# Mutating a minibinder against a clan AA aspartic protease

The target is a clan AA aspartic protease from a Chloroflexota bacterium.

Target sequence: MDGVMSAIREPVVPLGLFGGTSVRFVDAVIDTAFTGWLTLPPEIVADMGLRSAGVRHGALADGREVAFDSYYVTVMLDGDPHRVIAQVAPPPALAGMELFDGYVICIEDSPGGAVTIRPS

Starting minibinder: NIRENLLIDALDELMEYIEEKVKSGEIEAKIFMISDDDDKPLAIILKNVNEEHAKKAIELLDKLAKDENVKSVGSDFDEKHGLMAILIKLK

All structures and effects on binding described here are computational predictions, and none is a laboratory measurement.

## S35E

Binder residue S35 lies in a loop and has no persistent contact with the target. The S35E candidate is expected to bind about as well as the starting sequence, which remains the working design. The glutamate finds no lasting partner either, which probably explains why the added charge matters little.

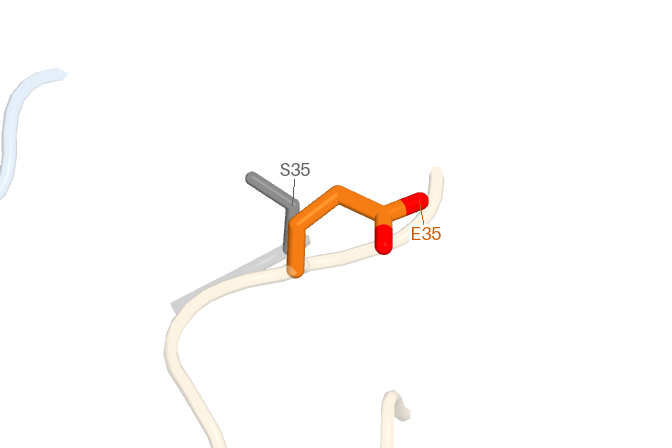
The S35E site, with the old side chain in gray and the new one in orange; target residues, blue in the close-ups, are here too distant to be drawn. The close-ups each come from a single predicted structure, whose polar contacts are dashed; a bond that most other predictions lack is treated as absent in the text.

## A85M

A85M enlarges a residue on the binder's fourth strand that rests against target F18, V23 and F25. A weaker binder is expected, and the mutation is dropped. Methionine keeps those neighbours and also reaches target G16 and R24, but binder K80 loses its salt bridge to target D27, and binder L83 leaves target P14. The longer side chain may wedge the surfaces apart, gaining local contacts at the cost of others.

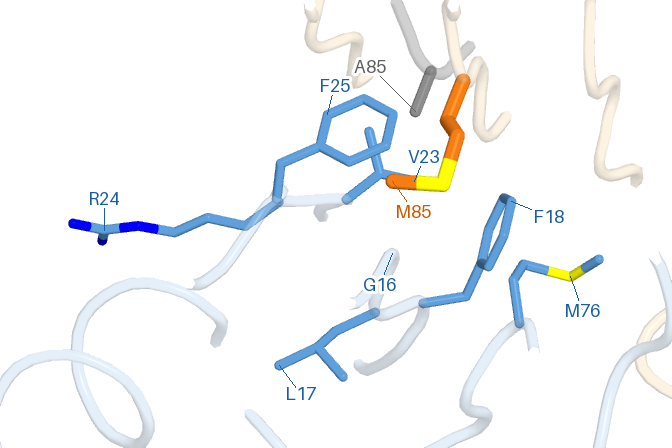
A85M among target residues including G16, F18, V23, R24 and F25.

## S75W

On the binder's third strand, S75 only grazes target V23. With S75W, the candidate is expected to be neither a stronger nor a weaker binder, and the working design stays as it is. Tryptophan also just brushes V23, while binder D36 loses contact with target R83. The large ring apparently finds little to lie against.

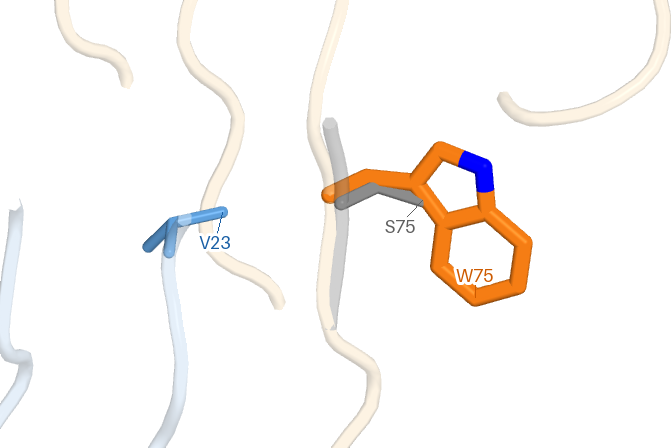
S75W beside target V23.

## E4D

E4D shortens an acidic binder loop residue that has no stable contact with the target. Predicted binding is essentially unchanged, so E4 stays. Aspartate likewise remains out of contact, as seems reasonable for a conservative change away from the interface. Binder D36 again parts from target R83 at no evident cost.

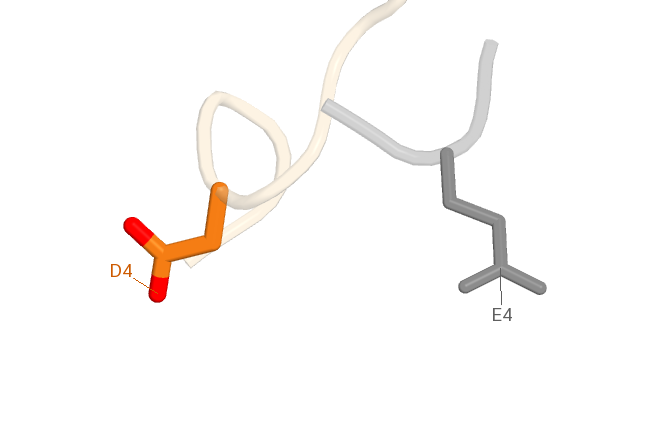
E4D, with the old binder laid onto the new pose and no target residue near enough to draw.

## F77Y

F77Y adds a hydroxyl to a ring on the binder's third strand that does not consistently meet the target. The candidate is expected to be a comparable binder and is not adopted. Tyrosine makes no lasting contact either, so its hydroxyl presumably has no partner across the interface.

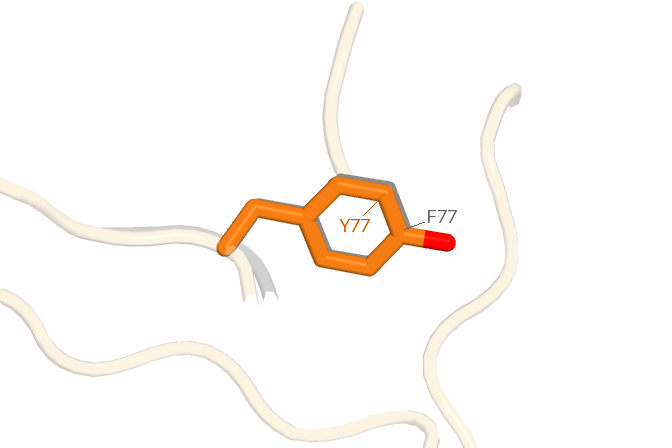
F77Y, with no target residue close enough to appear.

## D78M

Binder D78, on the third strand, lies against target F25 and close to the like charge of target D27. D78M makes it nonpolar. The candidate is expected to be a weaker binder, and the aspartate is retained.

Methionine touches target F25 and V26, and binder H81 gains a hydrogen bond to target D27. However, binder F32 separates from target P81, and binder D76 no longer rests against target F25. These losses may outweigh any relief from charge repulsion.

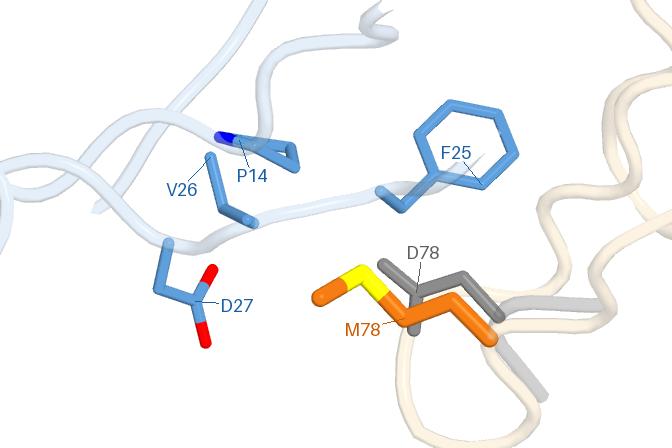
D78M with target P14, F25, V26 and D27.

## K89R

K89, on the binder's fourth strand, donates a hydrogen bond to the backbone of target G20. K89R is expected to leave binding much the same, and the working design keeps lysine. Arginine makes the same bond, suggesting that either long, basic donor serves this target loop.

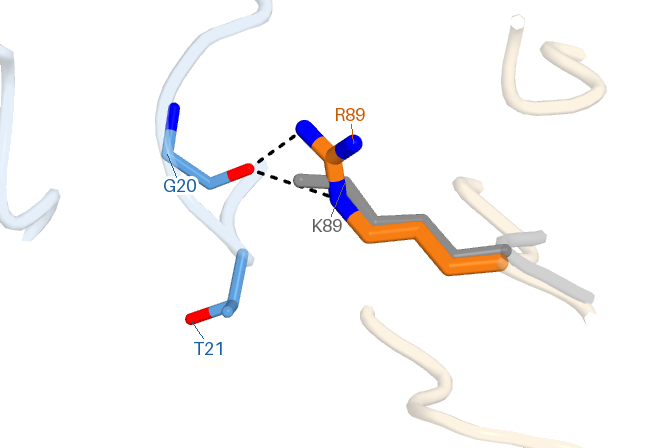
K89R near target G20 and T21.

## A43D

The methyl group of binder A43, on the second strand, sits against target F18. A43D is expected to give a weaker binder and is set aside. Aspartate still contacts the ring, while binder I34 shifts from target F18 to P81. The likely penalty is that a carboxylate beside a nonpolar ring sheds water without gaining a compensating partner.

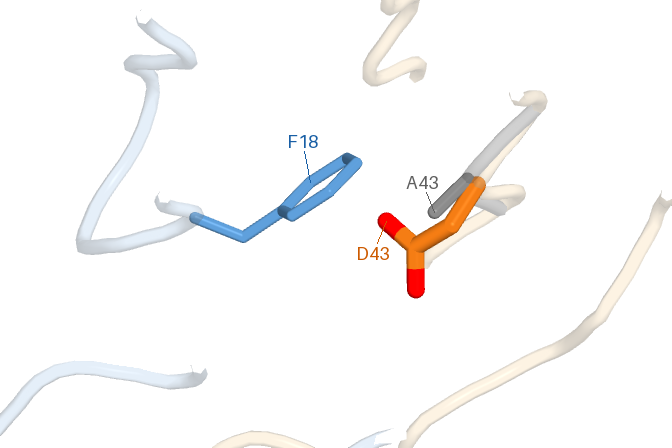
A43D next to target F18.

## L83H

Binder L83, on the fourth strand, spans target P14 and F25. The L83H candidate is expected to bind more weakly, so leucine stays. Histidine keeps the contact with F25 but loses P14. Its flat, polar ring probably fits this nonpolar patch less well than a branched aliphatic side chain.

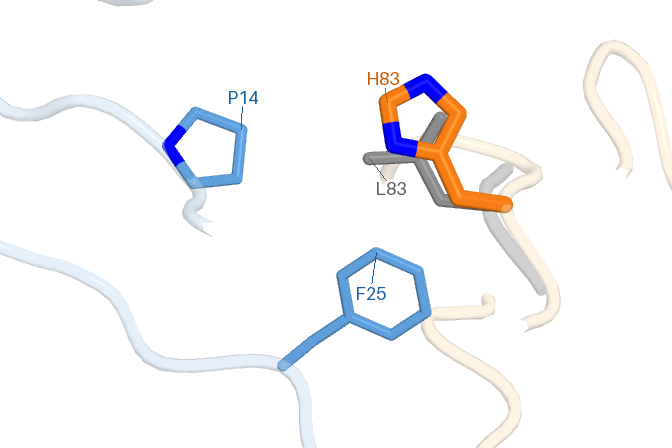
L83H with target P14 and F25.

## A85G

A85G removes the methyl group through which this fourth-strand binder position meets target F18, V23 and F25. The candidate is expected to be a stronger binder and becomes the working design.

Glycine makes only glancing contact with those residues, and binder L87 loses target V23. In exchange, binder I45 reaches target F25 and binder D76 reaches target V23. Together with A85M, this suggests that space here is tight, and that removing the side chain lets the surrounding sheet settle against the target.

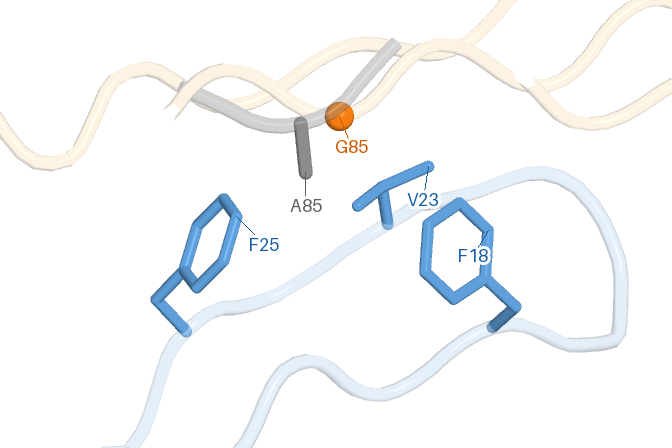
A85G opposite target F18, V23 and F25.

## S35A

In the new working design, binder loop residue S35 lightly brushes target R83. S35A is expected to yield a similar binder and is not carried forward. The alanine's backbone forms a hydrogen bond with R83, which may add little because a polar bond in a loop often competes with water.

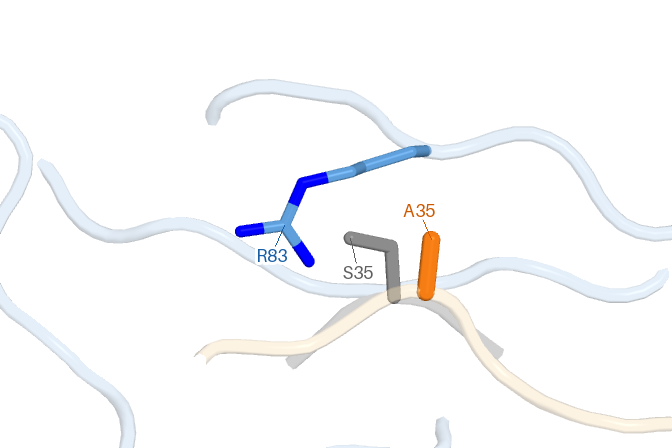
S35A alongside target R83.

## L87M

L87, on the binder's fourth strand, now lies against target F18 and S22. Little change in binding is expected from L87M, and leucine is kept. Methionine preserves these contacts and adds target T21. The site seems to accept either nonpolar side chain, with no clear reward for extra reach.

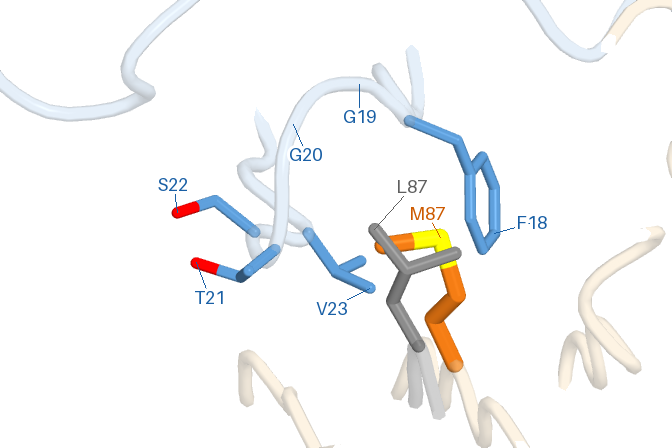
L87M with the target segment from F18 to V23.

## K30E

Binder K30, on the first strand, rests against target G79, hydrogen-bonds to its backbone and forms a salt bridge with target D80. K30E reverses the charge. The candidate is expected to bind about as strongly as the working design, which retains lysine. Glutamate keeps only a faint contact with G79. The contacts do not explain why losing the polar interactions costs so little.

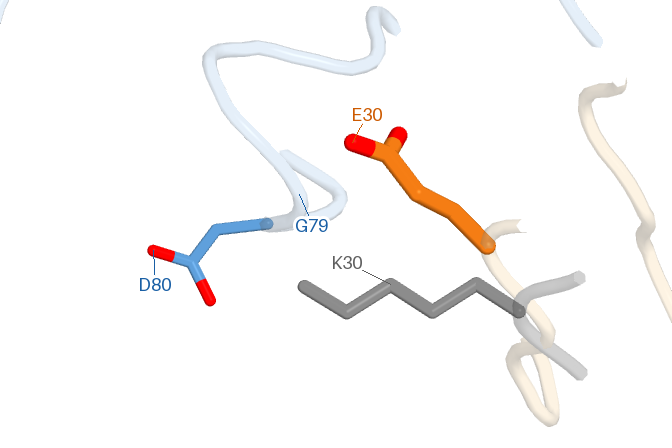
K30E near target G79 and D80.

## M84Q

M84Q places a polar amide on the binder's fourth strand, where methionine has only marginal contact with target F25. This candidate is expected to be a far weaker binder and is discarded. Its placement on the target is too uncertain for new contacts to be described. Because side chains alternate sides along a strand, M84 may face the binder's own core, where glutamine could disturb the fold that supports the interface.

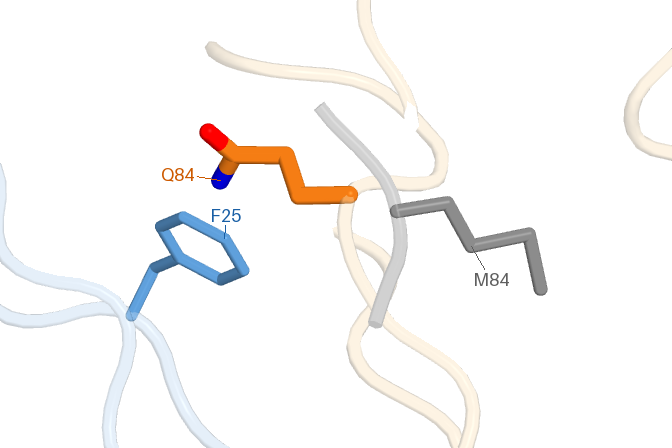
M84Q with target F25.

## I45M

On the binder's second strand, I45 contacts target F25 and M76. A stronger binder is expected from I45M, which joins A85G in the working design. Methionine holds these contacts and extends to target F18, although binder K30 no longer lies against target G79. A flexible, unbranched side chain probably follows the contours of this hydrophobic patch better than isoleucine does.

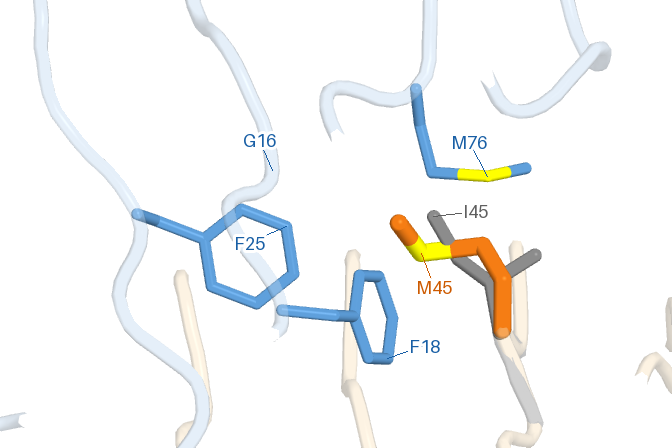
I45M among target G16, F18, F25 and M76.

## F32N, S35E and S75W

This candidate combines F32N, S35E and S75W. Binder F32, on the first strand, lies against target F18, M76 and P81. Binder S35, in its loop, currently has no persistent contact, and binder S75, on the third strand, skims target V23. The combination is expected to be a stronger binder, and all three mutations enter the working design.

N32 stays against target P81 and hydrogen-bonds to the backbone of target G79. E35 grazes target T74 and R83, while W75 remains at the fringe of target V23. Binder K30 regains its close contact with target G79 and bonds to the backbone of target D78. Binder I34 exchanges target F18 for T74, and binder L87 loses target G19 and S22.

Hydrogen bonding to the target's loop backbone is a plausible source of the gain. However, F32N is never tested alone, and S35E and S75W are individually neutral only in tests on the starting sequence, so no single mutation can be credited.

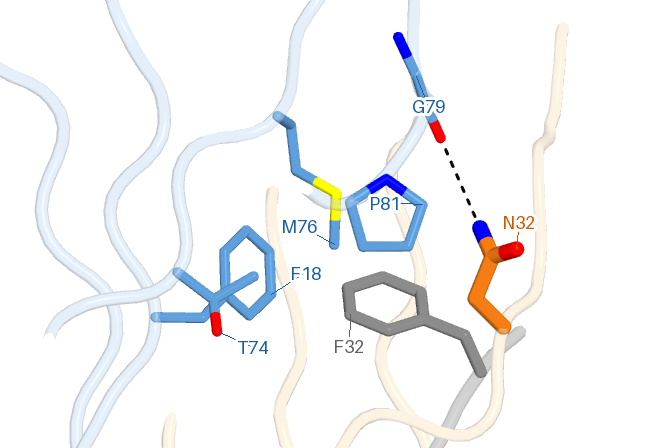
F32N with target F18, T74, M76, G79 and P81.

## The design with F32N, S35E, I45M, S75W and A85G

The best design overall carries these five mutations and is expected to be a far stronger binder than the starting sequence. Its interface is predicted with confidence.

Final sequence: NIRENLLIDALDELMEYIEEKVKSGEIEAKINMIEDDDDKPLAIMLKNVNEEHAKKAIELLDKLAKDENVKSVGWDFDEKHGLMGILIKLK

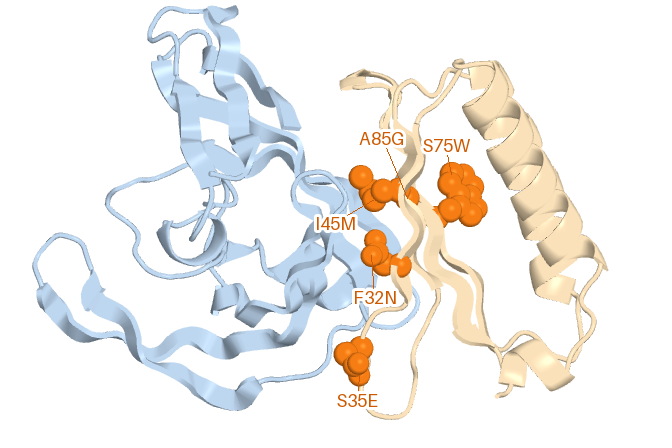
The whole final complex, with the target in pale blue, the binder in pale orange and the side chains that differ from the start as orange spheres.

The predictions favor a binder sheet that fits closely over the target's nonpolar P14, F18, V23, F25 and M76. On the binder, this means glycine at position 85, methionine at 45, alanine rather than aspartate at 43, leucine rather than histidine at 83, and either leucine or methionine at 87. Fit appears to matter more than size, since methionine is favored at 45 and disfavored at 85.

Around this patch, the favored design hydrogen-bonds to the target backbone: binder D76 to target F25, binder K89 to target G20, and binder K30 and N32 to target D78 and G79, respectively. Arginine serves equally at binder position 89, position 30 tolerates charge reversal in an earlier design, and N32 is supported only in combination with E35 and W75. Binder D37 also forms a salt bridge with target R51, though its contribution is untested.

The predictions argue against bulk at binder position 85, an acidic side chain against target F18, and a polar ring over target P14 and F25. They also favor keeping binder D78 over methionine despite the like charge nearby, and above all keeping binder M84 over glutamine, even though it scarcely meets the target.